# Nanobody mutations at the surface of an IDEAL domain-containing protein

The target was an IDEAL domain-containing protein from Bacillaceae, possibly a single domain of the full protein. Its binding site was a largely helical surface bordered by a strand and loops.

Target sequence: MWVLLKRKKNAGYTLFVPSGVRHEYPLVDLTEQKVVGTVIYKDKVYLKVLVNLKEDTVSVEGSVSDLGDLSMDKESYIDMFQSDARFFVNNHISDPQKYYEELNESIN

Starting binder, a 116-residue nanobody (VHH): QLQLVESGGGLVQAGGSMRLSCAASGSISGYKMGWHRQAPGKQRELVAAIFSRSGLYDDSVKGRFTISRDNTKNTVYLQMNSLKVEDTAVYYCARYIGSSGIPDYWGQGTQVTVSS

The predicted pose of the binder on its target:
């Protein structure tokens, strides 16, 4: 069994692997339909993906190659953050961390 | 309402191989999917998960198990090689909410028994 990891500051959660690799969403702009997702390990940002749904564009910085088998590959993270952006915008989720915290509490 | 149905379980000798399938009643495209297992007297534990084409694995199965998916068939697979007695469990397919690890649908499970 694995545990939802929480950060007090403001971030998404790594819900999946106790390896310490996490995803955060430092920007969710529902009006401009822009979402920034980050892949973080030991407080270092390895990958940053800006999804712009209005322009149907993606900007990518960084690499996860140094994380080896702790992480997914780069393309899978890009696909995930694109899917996340659509999910947040379509469901009017401006704060993914709060959304997932509340959801996790409701199923316990 | 999504339904997930596992198949492919059974009895296998240690060192053998087995492939599990999870058929979904609706589209799984864009969803994170996974396999969990529960051995007798133990808590249900994550085995593997997949988003797009990338799998992540519990340390106990890395190098032996492979998760894959076919979105056109709405099916998720778990190829299990070099099976050990400790792999004996009921295996459950799950769909997760968004990119989270929070399951919103479970299959009924399929029994895998590895004999020495």

All structures and binding effects reported here were predicted by computation, and none was measured. Numbering is sequential along each chain and follows no antibody scheme.

At the start, the binder's CDR2 lay against target M72, D73, S76, D79 and M80, and CDR1 reached target F16 and S83. CDR3 met the target's polar Y25 and D84 and its more hydrophobic F87, Y100 and L103. Each mutant was made from, and compared with, the best design up to that point, called the working design.

## Serines in CDR3 and CDR2

Incorporating S100N was predicted to reduce affinity sharply. Binder S100 had packed against target Y100, whereas the mutant could not be placed reliably on the target. The larger amide may have fitted poorly beside the aromatic ring.

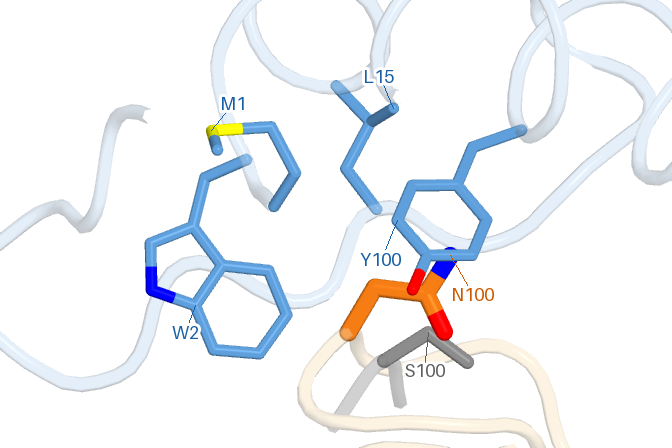
S100N near target L15 and Y100, with the old side chain in gray, the new one in orange and target residues in blue. The close-ups each come from a single predicted structure, whose polar contacts are dashed; the discussion ignores those that don't recur across predictions.

With S54W, the binder was expected to bind less strongly. Binder S54 had rested on target M72 and hydrogen-bonded to target D73 and S76. No dependable binding mode emerged for the mutant, but a bulky indole would plausibly be a poor substitute for a small hydroxyl in this polar niche.

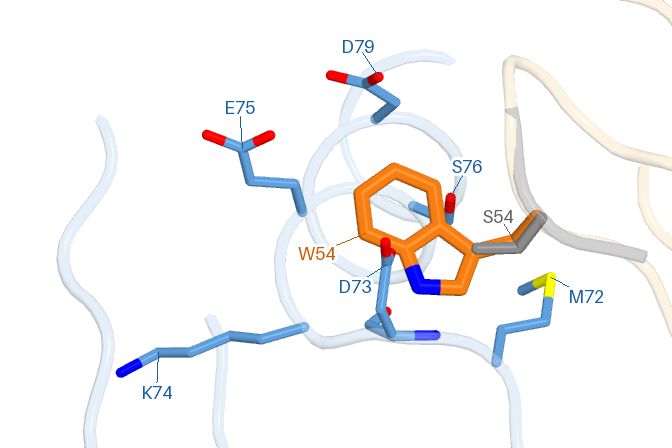
S54W laid onto the earlier design's pose, near target M72, D73 and S76.

According to the model, S54R likely diminished binding. Arginine could in principle have paired with target D73, yet the mutant's position on the target was uncertain. Together with the tryptophan result, this suggested that the site suited a compact hydrogen-bonding residue. The starting sequence remained the working design.

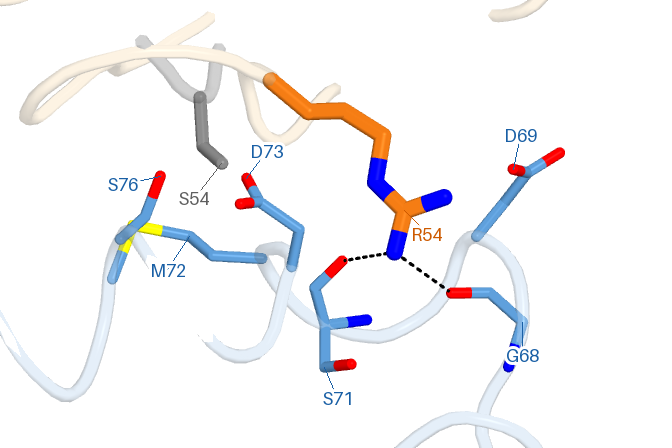
S54R with target D69, M72, D73 and S76.

## CDR1 and the target strand

G30N+K32L appeared to make the modelled binder far more potent and became the working design. Binder N30 kept the backbone hydrogen bond that glycine had made to target S83. Binder L32 packed against target L15, where lysine had lain on target F16, and binder S54 gave up some of its hydrogen bonding to target D73 and S76. Replacing a charge with a nonpolar group beside these hydrophobic strand residues may have helped, although neither mutation was tested alone.

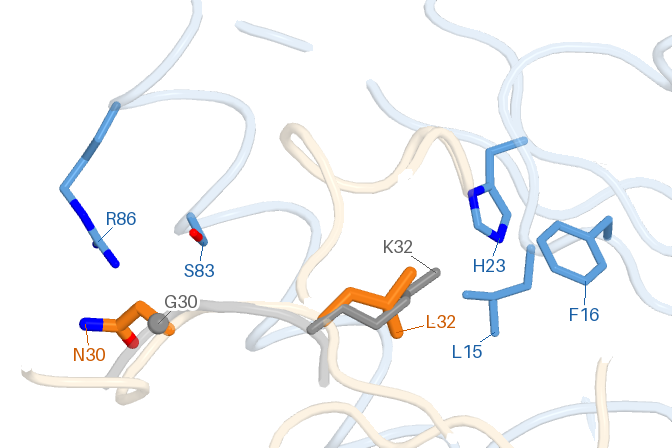
G30N+K32L with target L15, F16 and S83.

## CDR2 and the neighbouring loops

D58Q seemed to diminish predicted affinity. Binder D58 had only grazed target P18, while Q58 formed a backbone hydrogen bond to target Y100 with the nanobody in a different orientation. The new bond therefore belonged to another, apparently less favorable, arrangement.

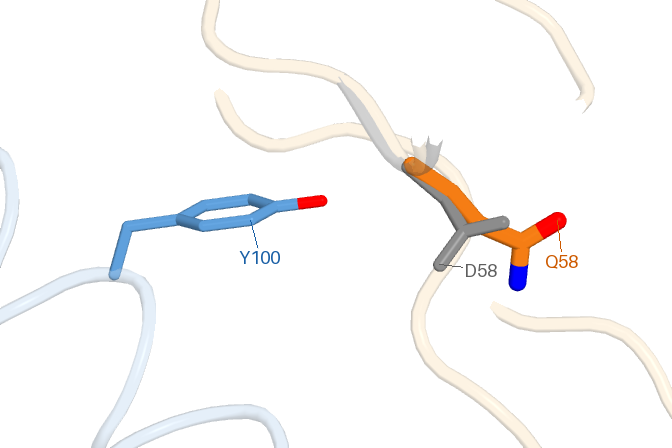
D58Q beside target Y100, with the old binder laid onto the new pose.

Introducing N30Y+S52M greatly reduced computed affinity. Binder N30 had bonded through its backbone to target S83, and binder S52 had sat against target S76 and D79, hydrogen-bonding to the latter. The mutant gave no trustworthy complex. Methionine lacks the hydroxyl that suits an aspartate partner, but the tyrosine could also have contributed.

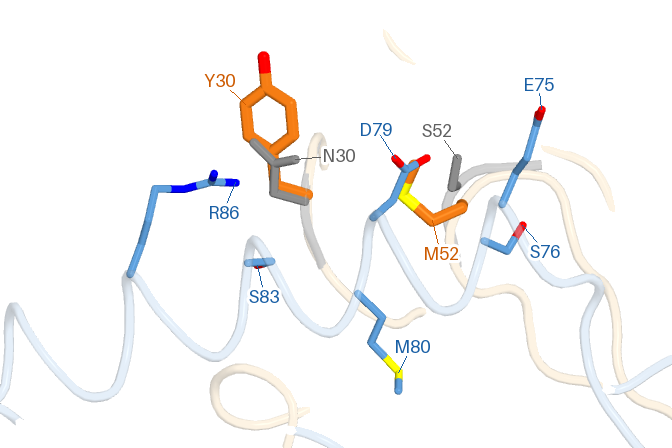
N30Y+S52M laid onto the earlier design's pose, near target S76, D79 and S83.

When the binder carried S52R+S54N, it was predicted to bind much less strongly. The serines had fitted closely against target M72, D73, S76 and D79, and their replacements yielded no reliable placement. Added bulk may have outweighed any attraction between arginine and the acidic surface.

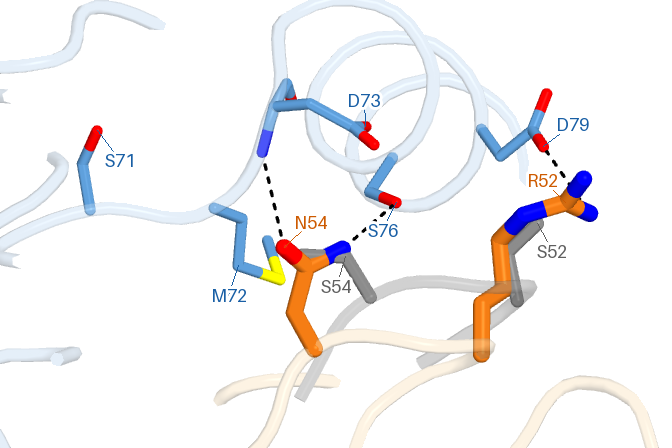
S52R+S54N with target M72, D73, S76 and D79.

The model indicated that S52Y+L56S likely weakened binding severely. The pair removed both the serine bonded to target D79 and the leucine covering target S71 and M72. With the mutant's docking unresolved, crowding at binder position 52 and lost hydrophobic packing at 56 were only possible explanations.

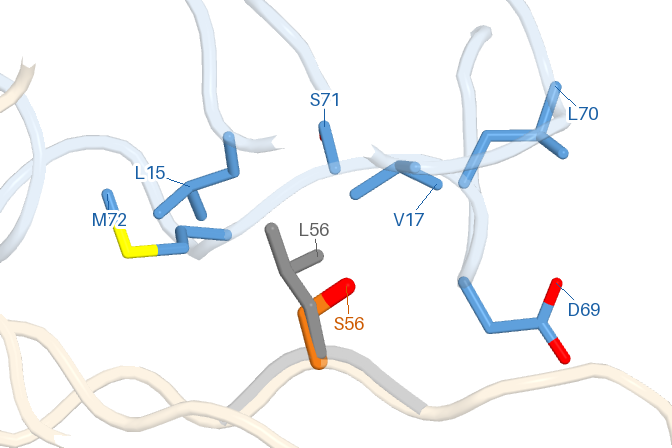
L56S near target S71 and M72, with the mutant laid onto the earlier design's pose.

S52R+I102L appeared to render the modelled binder far less potent. Binder S52 had bonded to target D79 and binder I102 had touched target N104, but the new residues could not be located with confidence. Enlargement of S52 was a recurring feature of large losses, though always alongside another mutation.

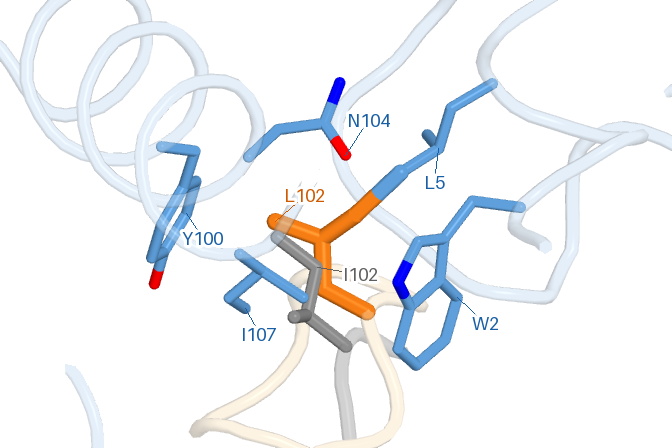
I102L with target Y100, N104 and I107.

## CDR3 and the aromatic patch

N30H+S100I seemed to lower predicted affinity substantially. Binder H30 preserved the backbone bond to target S83, and I100 reached target Y13 as well as the Y100 that serine had touched. Elsewhere, binder S54 regained hydrogen bonds and I102 reached target I107, while binder K62 left target D69. These mostly added contacts did not explain the loss, and the G30N+K32L mutant remained the working design.

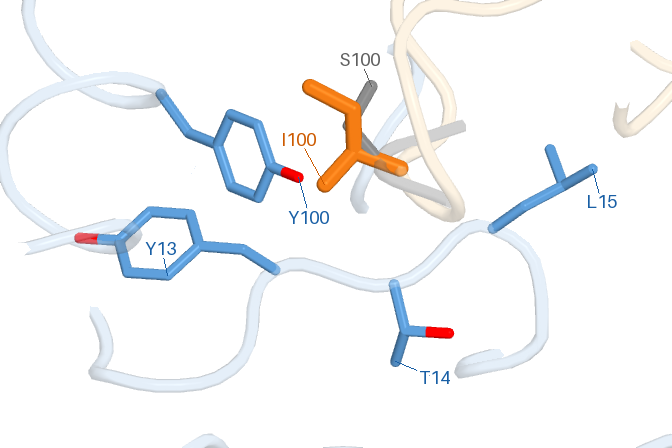
S100I with target Y13 and Y100.

Incorporating G98Y+G101L was predicted to boost affinity, and both mutations were carried forward. The glycines had made only marginal contact. In a shifted pose, binder Y98 packed against target Y13, D84, F87, F88 and Y99, and binder L101 met target L15, which binder L32 no longer touched. Binder S54 recovered hydrogen bonds to target D73 and S76, and binder S99 added a backbone bond to target D84. Filling the aromatic patch with a ring was a plausible source of the gain, but its effect could not be separated from the leucine's.

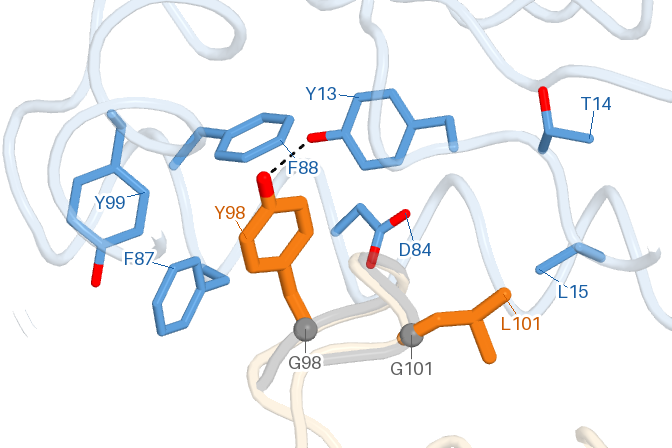
G98Y+G101L with target Y13, L15, F87, F88 and Y99.

## CDR2 and CDR3 along the target helices

With F51Y, the binder was expected to bind far less strongly. Binder F51 had packed against target M72, D79, M80 and S83, with a backbone hydrogen bond to target S76. Tyrosine lost that bond and the S83 contact, and binder Y98 came away from target D84. The methionine-lined site probably accommodated the extra hydroxyl poorly.

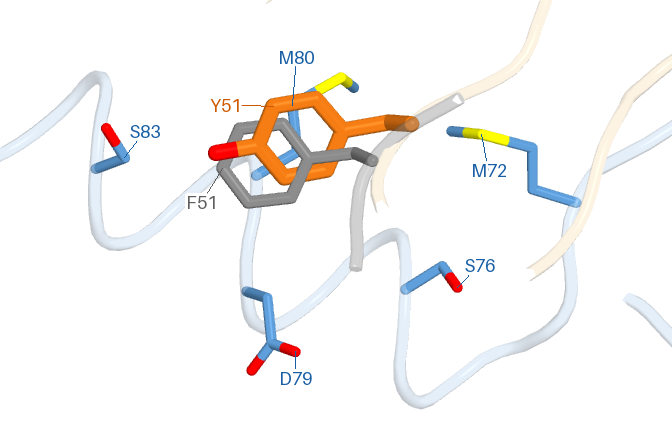
F51Y with target M72, S76, M80 and S83.

By the model's account, P103A likely enhanced binding, and it joined the working design. Binder P103 had made no persistent contact, and alanine only brushed target I107. Direct contacts thus did not account for the gain, although removing proline's backbone constraint may have let CDR3 settle more favorably.

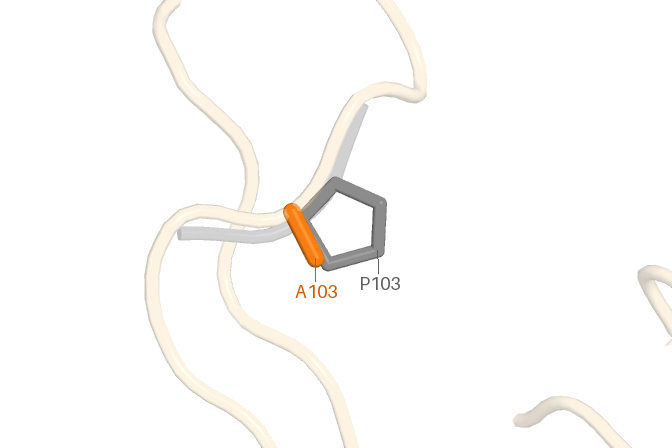
P103A, with no target residue close enough to be drawn.

I97R+S99M appeared to leave the modelled binder much less potent. Binder I97 had lain on target F87 and L103, while binder S99 had touched target M80 and hydrogen-bonded to target Y25 and D84. No credible pose was obtained. The pair put a charge at a hydrophobic contact and a nonpolar chain at a polar one, and either mismatch could have been responsible.

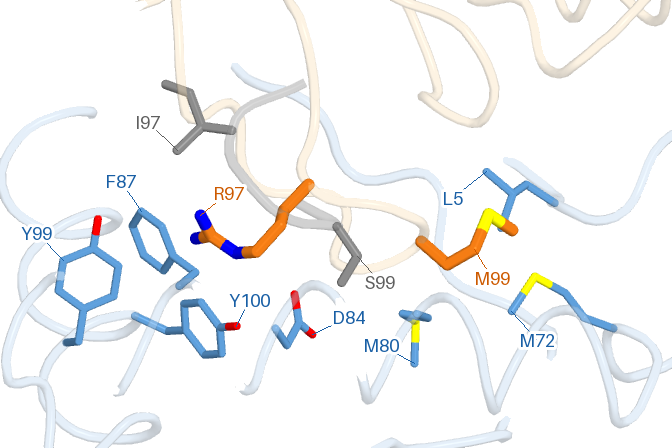
I97R+S99M with target M80, D84 and F87.

L101T seemed to diminish computed affinity. Binder L101 by then only skimmed target F16, whereas threonine packed against it and hydrogen-bonded to target Y100. In CDR2, however, binder R53 lost its backbone bond to target S76 and binder S54 loosened its hold on target D73. These distant losses may have outweighed the local gains.

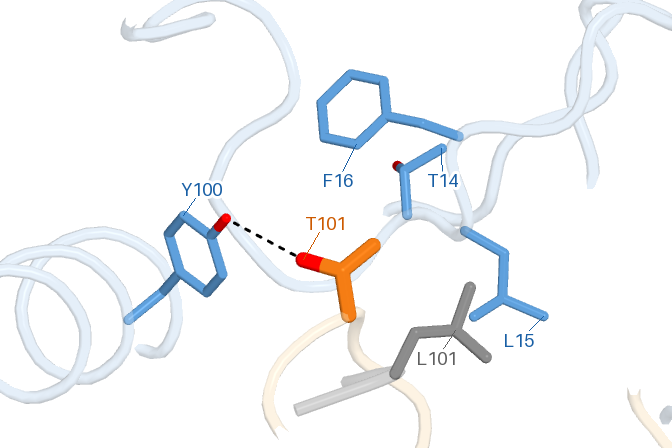
L101T with target F16 and Y100.

Introducing F51V was predicted to reduce affinity markedly. Valine contacted target M72, S76 and M80 but lacked the ring's reach to target D79 and S83. Binder R53 and S54 lost backbone bonds to target S76, although binder S99 gained a hydrogen bond to target H23. With F51Y, this suggested that the site favored both the size and the nonpolar edge of phenylalanine.

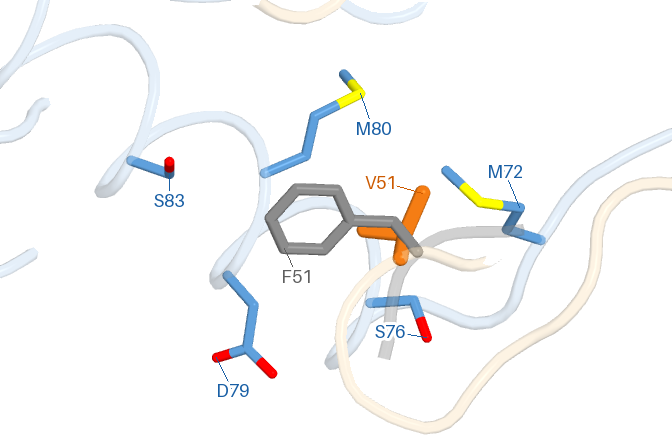
F51V with target M72, D79, M80 and S83.

## Charged residues beside CDR1 and CDR2

When the binder carried N30D, it was expected to bind about as strongly as before, and N30 was retained. Aspartate kept the backbone bond to target S83 and added a salt bridge to target R86, while binder S52 gained packing against target D79. The cost of stripping water from the charges may have offset their attraction.

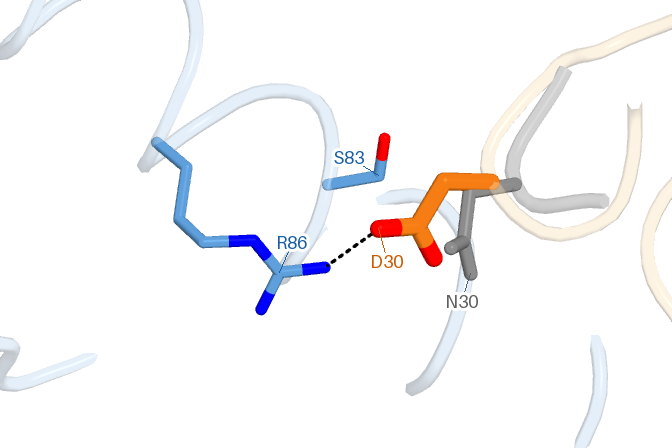
N30D with target S83 and R86.

The model suggested that S52K+S54N likely diminished binding greatly. Binder K52 replaced serine's hydrogen bond to target D79 with a salt bridge, and binder N54 kept contact with target M72 and S76 but lost D73. Binder N30 and F51 also lost their backbone bonds to target S83 and S76, respectively, and F51 left target M72. The larger residues may have pushed the loops out of their close fit despite the complementary charge.

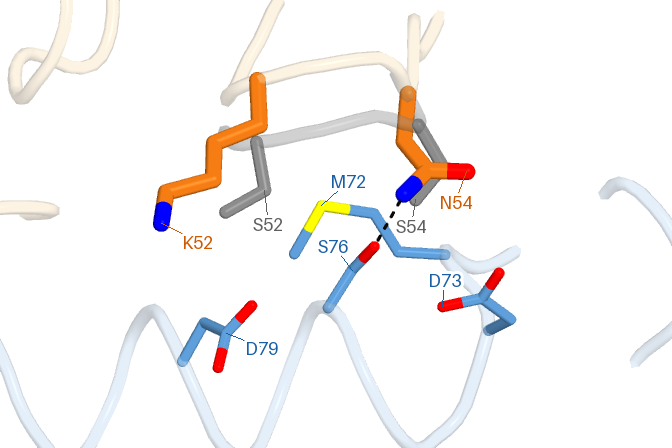
S52K+S54N with target M72, D73, S76 and D79.

## The complete interface

The best design overall carried G30N+K32L+G98Y+G101L+P103A. It had a confidently modelled interface and was predicted to bind far better than the starting nanobody.

Final sequence: QLQLVESGGGLVQAGGSMRLSCAASGSISNYLMGWHRQAPGKQRELVAAIFSRSGLYDDSVKGRFTISRDNTKNTVYLQMNSLKVEDTAVYYCARYIYSSLIADYWGQGTQVTVSS

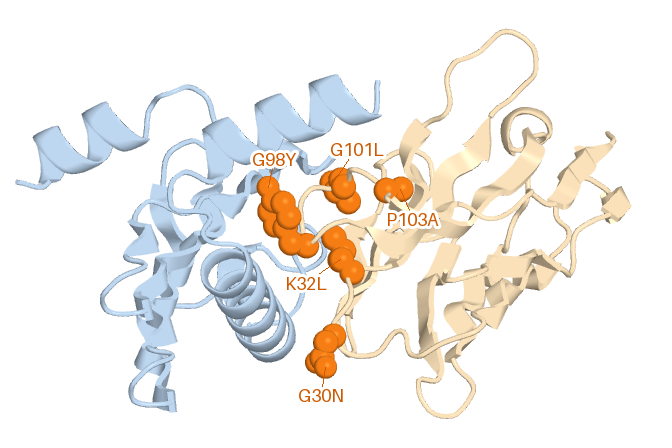
The whole final complex, with the target in pale blue, the binder in pale orange and side chains that differ from the start as orange spheres.

In CDR2, the predictions favored phenylalanine at binder position 51 against target M72 and M80, with binder L56 also covering M72. They favored small hydroxyl side chains at binder positions 52 and 54, hydrogen-bonded to target D73, S76 and D79. The evidence was more direct for 54, since 52 was never mutated alone.

In CDR3, the favored design placed the binder's hydrophobic I97, aromatic Y98 and hydrophobic I102 over the target surface formed by F87, F88, Y99, Y100, L103 and I107. Binder S99 supplied polar contacts to target Y25 and D84, and a small serine suited binder position 100. Leucine was preferred to threonine at binder position 101, and alanine to proline at 103, despite little direct contact. In CDR1, position 30 bonded through its backbone and accepted asparagine or aspartate, while the retained L32 ended with no steady contact.

The predictions argued against enlarging the binder's interface serines, shrinking or hydroxylating F51, or reversing the polarity of I97 and S99 together. A new salt bridge or hydrogen bond was not enough by itself, and the favored designs added nonpolar side chains while keeping CDR2 closely seated on the target.